# Redesigning a minibinder against the Mrr-like N-terminal domain-containing restriction system protein from Alteromonadales

Target sequence: MDIIKLVTQKDFYISNRKEFISCDLNPSWRISLLLLVVHLVGRSNKSSRNKVHLVNWALKDTKHENSFLSYVAQQGSRPFINLDPAMDKAIDFALYSKLISISQNRIQLTEDGVAIANRLSKEDVFLVEKSAMTRMKKALTEANVTNSFEGKL

Starting minibinder: SKKEFEIIRDIFQELKEAFENALAKEKDKEDRKKLKKLLKELEKDLNDFEEFFEKKFEKEERKERKKQ

Structure prediction before any mutation:
Amino acid sequence: MDIIKLVTQKDFYISNRKEFISCDLNPSWRISLLLLVVHLVGRSNKSSRNKVHLVNWALKDTKHENSFLSYVAQQGSRPFINLDPAMDKAIDFALYSKLISISQNRIQLTEDGVAIANRLSKEDVFLVEKSAMTRMKKALTEANVTNSFEGKL
Amino acid sequence: SKKEFEIIRDIFQELKEAFENALAKEKDKEDRKKLKKLLKELEKDLNDFEEFFEKKFEKEERKERKKQ
């Protein structure tokens, strides 16, 4: 894929767009994002797979983030959330490398996963993604995530 | 920034090391095969990232030297 086309597709982010734009095609970036999501917006380093997918989807476009937040605030219709096979591949990567485990339908960071997630959290990297997760954190309950995928009832 | 890229590069090396350790300990034939394939994908990604990083910051270094 042409790096220039990737840059132009993500015009709304910071001046270092090339570092972040390649993430859709970079397993290492997607694995890092997975660990960071579970660490920052999970509970006790645990998250549903649906929360991971919702956050991944919301990070791709601010219109997605806004649609999710409006729905949770009862000010908009339920969002249509596309699942990204690259994130499911990242989950497989992390599973086989023992950076996560899965129990009772929850993704759990292992000690090794926490160590990497802590470093990602402390360093000045993924700043756009961290900022978005901070904005969404209060809305990202497991109940709200489930309602976003299935609707209330 | 160059510092941001260096941090990301180091973290990607840590991910690669996690895969190498998992492969060294994995006994199941099918899981080993999958880990080897995933590790090759990570190595390619790391090489592509490193080449991109070098090209980007080589240009910036030349610009700074010409100002001096």

All structures and binding outcomes here were computed rather than measured.

## Round 1: E4→S + I7→L + D10→V

On the binder's first helix, E4 grazed target N16, D124 and V125, I7 packed against target E123 and V125, and D10 formed a salt bridge with target R119. Replacing all three was predicted to impair binding severely. No reliable pose emerged, so the starting design remained the incumbent, or best so far. Losing the charge pair may have contributed, but the substitutions could not be judged separately.

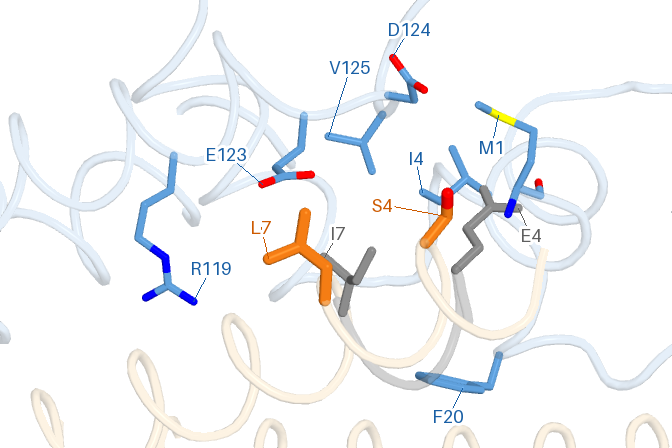
Binder E4→S + I7→L, with old side chains gray, new ones orange and target residues, including R119, E123, D124 and V125, blue. Each close-up shows one of several predicted models, with close polar atoms joined by dashes; a bond that most other predictions lack is treated as absent in the text.

## Round 2: F19→L

Binder F19, on the first helix, lay against target I31, F93 and S97. Leucine left predicted binding essentially unchanged and was not kept. It retained only the S97 contact, suggesting that the aromatic ring was dispensable.

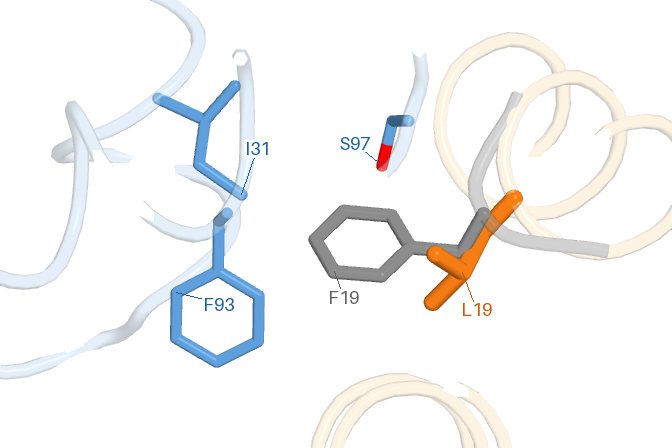
Binder F19→L beside target I31, F93 and S97.

## Round 3: R65→L

R65, near the end of the binder's second helix, had no lasting contact with the target. The substitution made no appreciable difference to predicted binding and was dropped. Leucine also stayed off the interface, and a new salt bridge between binder E4 and target R17 brought no evident benefit.

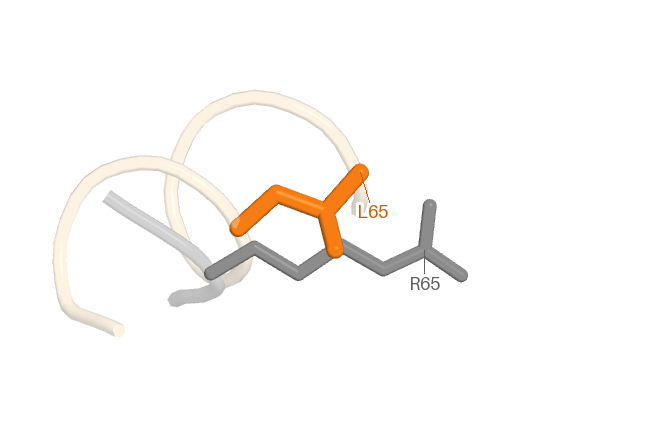
Binder R65→L, with no target residue near enough to draw.

## Round 4: F5→Y + E14→S + F52→K

Binder E14 formed a salt bridge with target R119, while F5 and F52 had no steady partners. Predicted binding held level, and the incumbent stood. Y5 brushed target F20, S14 brushed target I116, and K52 made no stable contact. The E14 bridge seemed expendable in this combination.

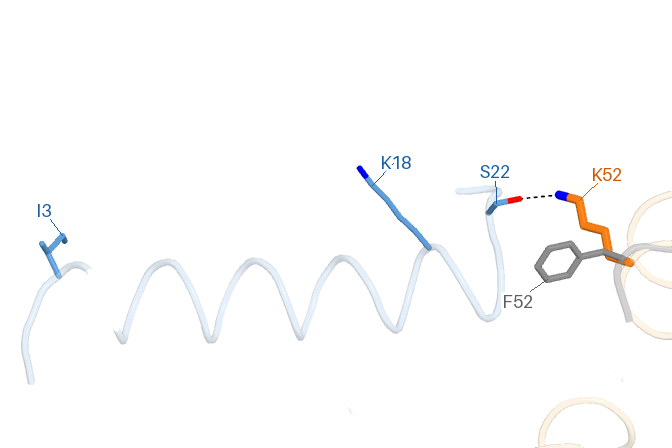
Binder F52→K with target I3, K18 and S22.

## Round 5: F5→Y + K34→I + L35→M

K34 and L35, on the binder's second helix, both packed against target Y96, while F5 lay off the interface. This set was predicted to improve binding and became the incumbent.

I34 and M35 still met Y96, and binder F19 traded its contact with target I31 for one with Y96. Y5 had no steady partner. A more hydrophobic surface around the target's tyrosine ring plausibly helped, although no single substitution could be credited.

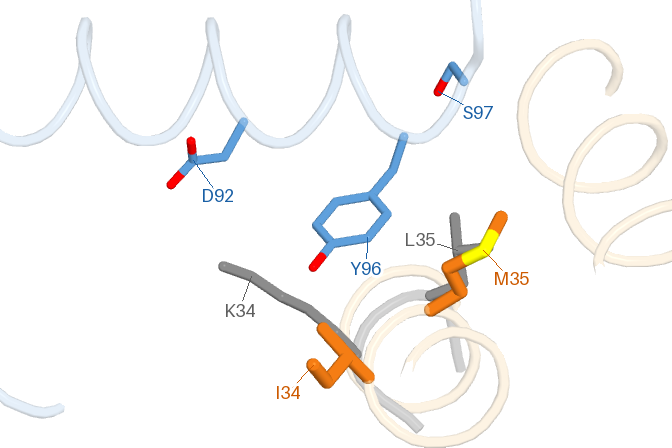
Binder K34→I + L35→M beside target D92, Y96 and S97.

## Round 6: D45→N

D45, on the binder's second helix, packed against target N26 and P27 and hydrogen-bonded to N26 and S28, including the S28 backbone. With asparagine, predicted binding was about the same, so aspartate stayed. N45 lost N26 but preserved the P27 contact and the bonds to S28, suggesting that hydrogen bonding mattered more than charge.

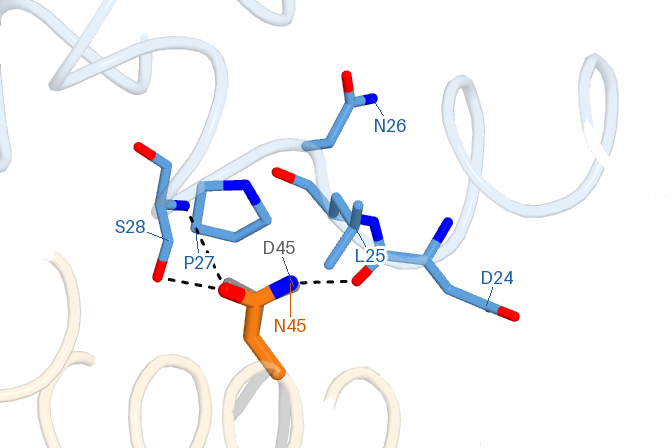
Binder D45→N near target N26, P27 and S28, with the old binder overlaid on the new pose.

## Round 7: F19→W + I34→V + D45→Q

Binder F19 touched target F93, Y96 and S97, I34 rested on Y96, and D45 hydrogen-bonded to target N26 and S28. Together, the substitutions were predicted to impair binding greatly and were discarded. The complex had no dependable pose. Tryptophan's bulk, valine's shorter reach or glutamine's extra length could each have disturbed the fit.

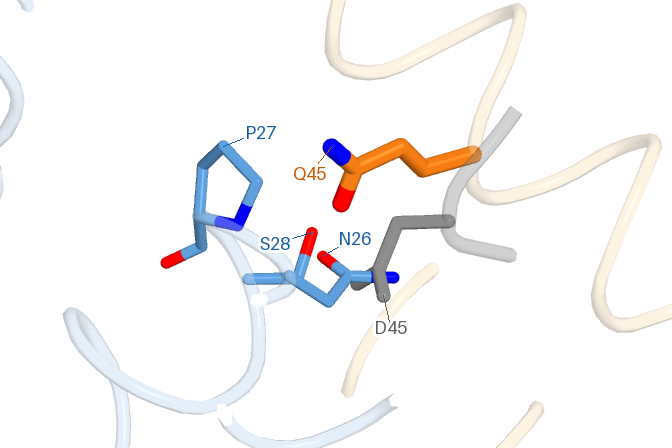
Binder D45→Q with target N26, P27 and S28.

## Round 8: F19→L + A22→E + A24→E

On the binder's first helix, F19 contacted target F93, Y96 and S97, A22 touched S97, and A24 had no regular partner. The trio was predicted neither to improve nor to impair binding, and the incumbent remained. L19 packed against F93 and Y96, while E22 reached target S97 and K98 without forming a salt bridge. E24 stayed clear of the target.

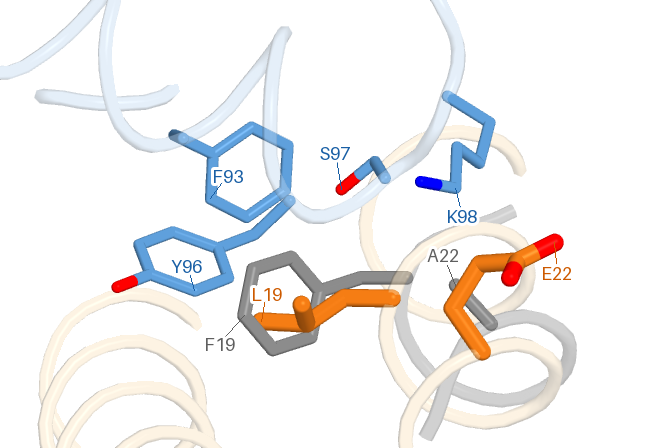
Binder F19→L + A22→E beside target F93, Y96, S97 and K98.

## Round 9: D45→I

Binder D45 still sat against target N26 and P27, hydrogen-bonding to N26 and S28. Isoleucine was predicted to impair binding sharply and was rejected. It touched only P27, and its hydrocarbon side chain could form no hydrogen bonds. Since asparagine had been tolerated, losing the bonds to S28 was the likely cause.

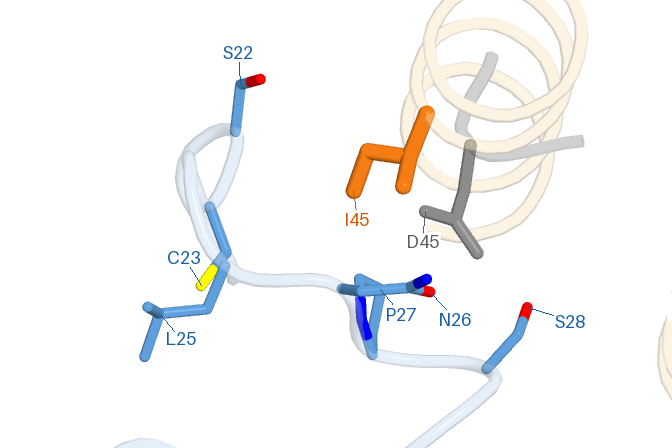
Binder D45→I with target residues including N26, P27 and S28.

## Round 10: M35→W

Binder M35 packed against target Y96. A large impairment of binding was predicted for tryptophan, so methionine stayed. W35 still touched Y96, but binder D31, I34 and L38 all lost it. New contacts from binder A22 to Y96 and E4 to target V125 apparently did not compensate. The bulky ring probably crowded its neighbors off the tyrosine.

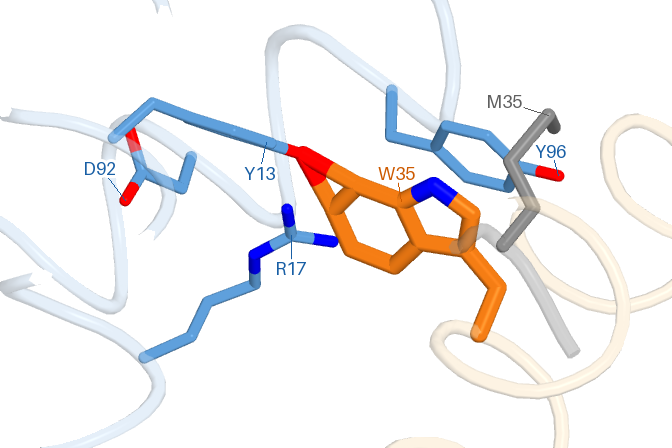
Binder M35→W with target Y13, R17, D92 and Y96.

## Round 11: F12→Q

F12, on the binder's first helix, lay against target S28 and W29. Glutamine was predicted to impair binding heavily and was not adopted. It kept S28 but lost W29, suggesting that a polar amide could not replace aromatic packing against the tryptophan.

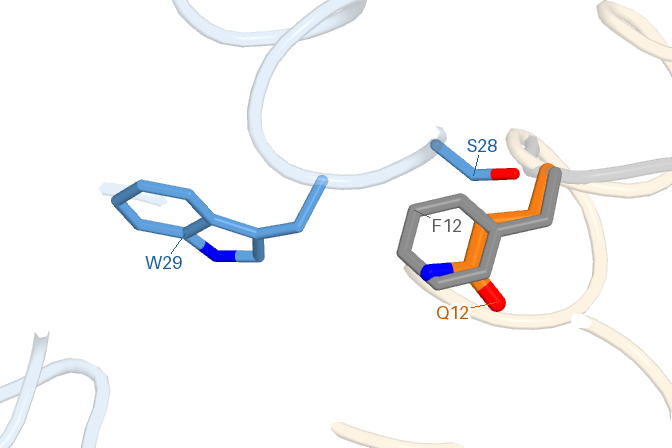
Binder F12→Q beside target S28 and W29, with the old binder overlaid on the new pose.

## Round 12: L38→M

L38, on the binder's second helix, contacted target F93 and Y96. Methionine was predicted to improve binding, giving a new incumbent. M38 held both aromatic partners and also reached target D92. Its longer, unbranched side chain probably followed the surface of this target helix more closely.

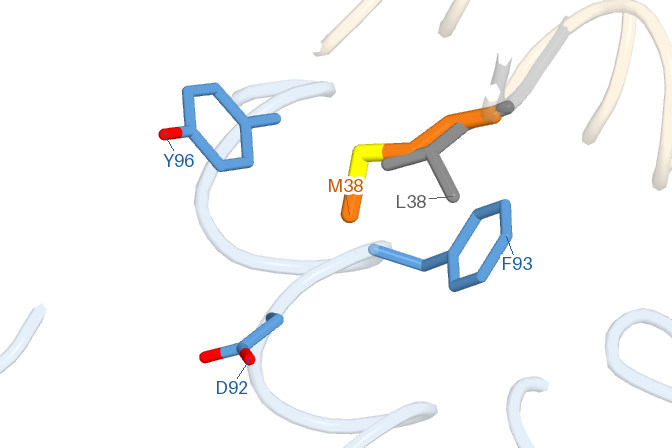
Binder L38→M beside target D92, F93 and Y96, with the old binder overlaid on the new pose.

## Round 13: I8→L

Binder I8 packed against V125 in a target loop. Predicted binding hardly moved with leucine, and isoleucine was retained. L8 touched target F126 as well as V125, so either hydrophobic shape seemed adequate, and the added contact conferred no clear advantage.

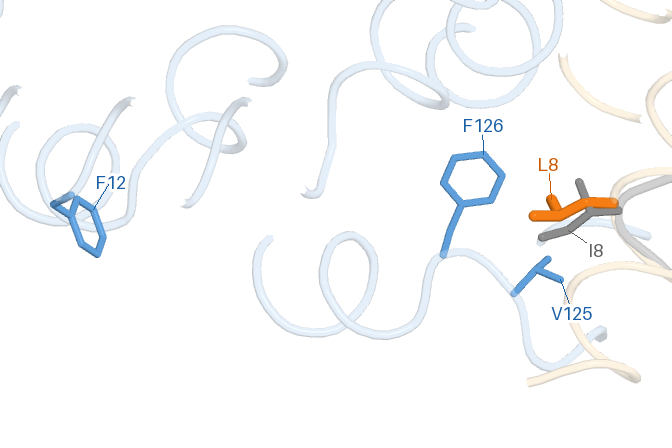
Binder I8→L with target F12, V125 and F126.

## Round 14: F19→L

Binder F19 lay against target F93, Y96 and S97 in an incumbent that now carried Y5, I34, M35 and M38. Here leucine was predicted to improve binding, and it was carried forward.

L19 kept Y96 and S97 but released F93. Elsewhere, binder D31 gained a hydrogen bond to Y96, and D45 packed against target S28. The smaller side chain may have let the remodeled second helix settle. Leucine had brought no gain in rounds 2 and 8, so its value apparently depended on the surrounding residues.

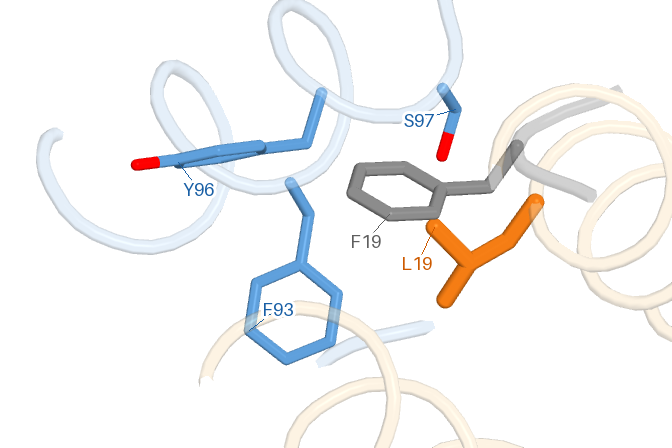
Binder F19→L beside target F93, Y96 and S97.

## Round 15: L15→Y + A18→N + M35→R

Binder L15 nestled against target S28, I31 and I116, A18 touched target L99, and M35 rested on target Y96. The combination was predicted to impair binding markedly, leaving the incumbent in place.

Y15 hydrogen-bonded to target S97 and packed against S97, L99 and I116, abandoning S28 and I31. N18 had no steady contact, and R35 put a positive charge near target K98. Binder A22 also lost S97, and D31 lost Y96. Disrupted packing and charge repulsion were both plausible causes.

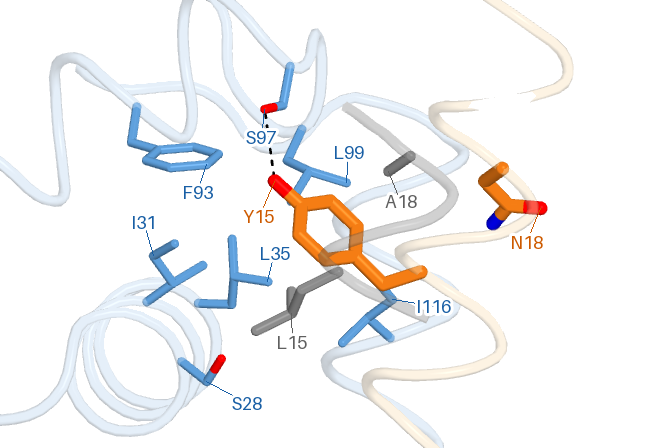
Binder L15→Y + A18→N among target residues including S28, I31, S97, L99 and I116.

## Round 16: F52→E

F52, on the binder's second helix, made no persistent target contact. Glutamate had little effect on predicted binding and was set aside. It only skimmed target E19 and I21, consistent with a peripheral position.

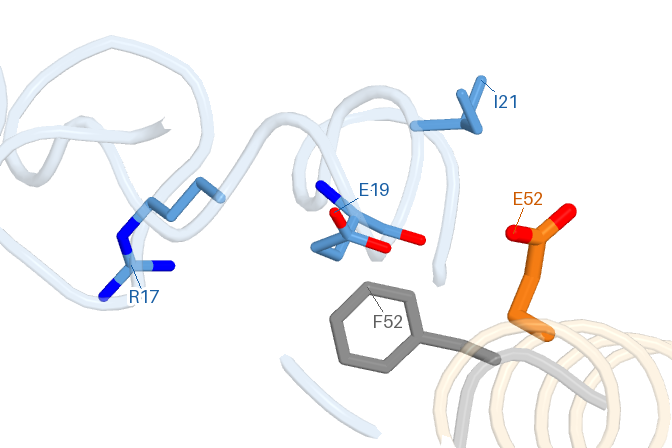
Binder F52→E with target R17, E19 and I21.

## Round 17: E4→D + I7→F + F49→Q

Binder E4 grazed target D124, V125 and F126, I7 packed against target E123 and V125, and F49 had no steady partner. The result was comparable predicted binding, and the incumbent stayed.

F7 additionally reached target R119 and L120, while D4 brushed D124 and V125, and Q49 brushed target N26. Target I116 switched from binder L15 to I11, and binder D10 lost its bridge to R119. Gains and losses may have canceled.

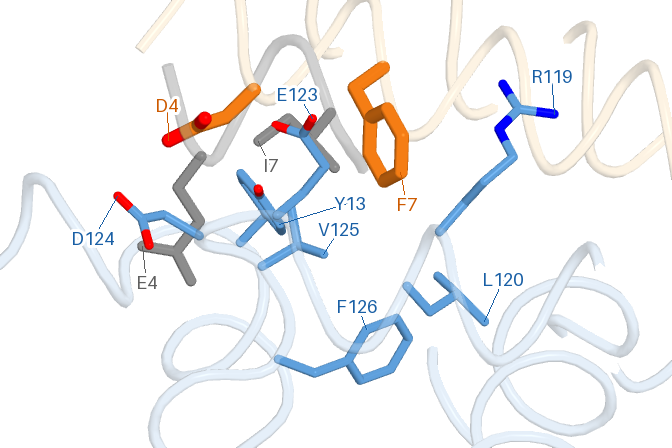
Binder I7→F + E4→D with target residues including R119, L120, E123, D124 and V125.

## Round 18: E4→Q

Binder E4 lightly touched the target loop at D124, V125 and F126. Glutamine left predicted binding much as before and was not kept. Q4 hydrogen-bonded to the D124 backbone, but the pose also shifted, making that bond's contribution hard to judge.

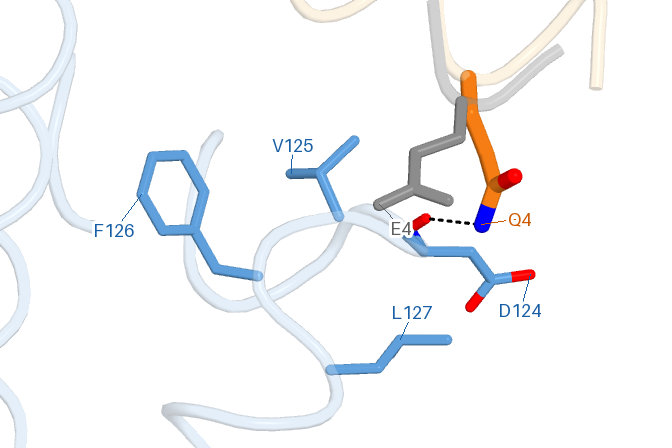
Binder E4→Q beside target D124, V125, F126 and L127.

## The resulting design

The best design came from round 14 and carried F5→Y + F19→L + K34→I + L35→M + L38→M. Together, these were predicted to improve binding greatly over the start, with a confidently modelled interface.

Final sequence: SKKEYEIIRDIFQELKEALENALAKEKDKEDRKIMKKMLKELEKDLNDFEEFFEKKFEKEERKERKKQ

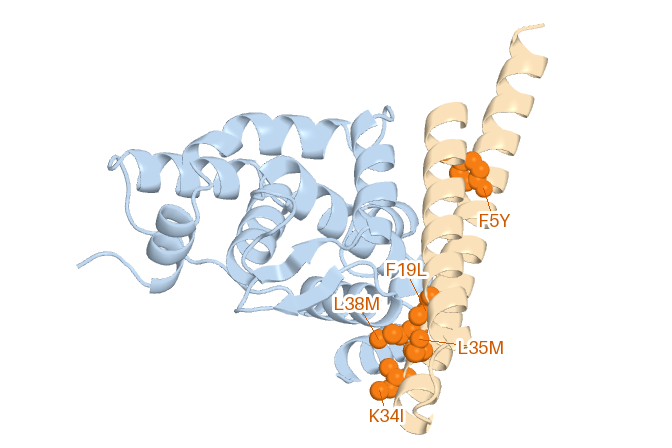
The final complex, with the target pale blue, the binder pale orange and side chains that differ from the start as orange spheres.

## What this target wants from a binder

The predictions favored medium-sized hydrophobic side chains around target F93 and Y96. Binder L19, I34, M35 and M38 surrounded Y96, with D31 adding a hydrogen bond, while M38 and L42 covered F93. At target N26, P27 and S28, they favored a short hydrogen-bonding residue at binder position 45, either aspartate or asparagine. Against target W29, they favored keeping the aromatic binder F12.

Binder I7, I8, I11, L15 and A18 supplied further hydrophobic packing along the first helix. Salt bridges joined binder D10 and E14 to target R119, and binder E41 to target K89, though either R119 bridge could be lost in combinations with no predicted penalty.

The predictions argued against tryptophan at binder position 35, isoleucine at 45 and glutamine at 12. Extra bulk at 15 or 19 and a positive charge at 35 were also suspect, but appeared only alongside other substitutions. Changes at the peripheral binder positions 4, 52 and 65 offered no predicted gain.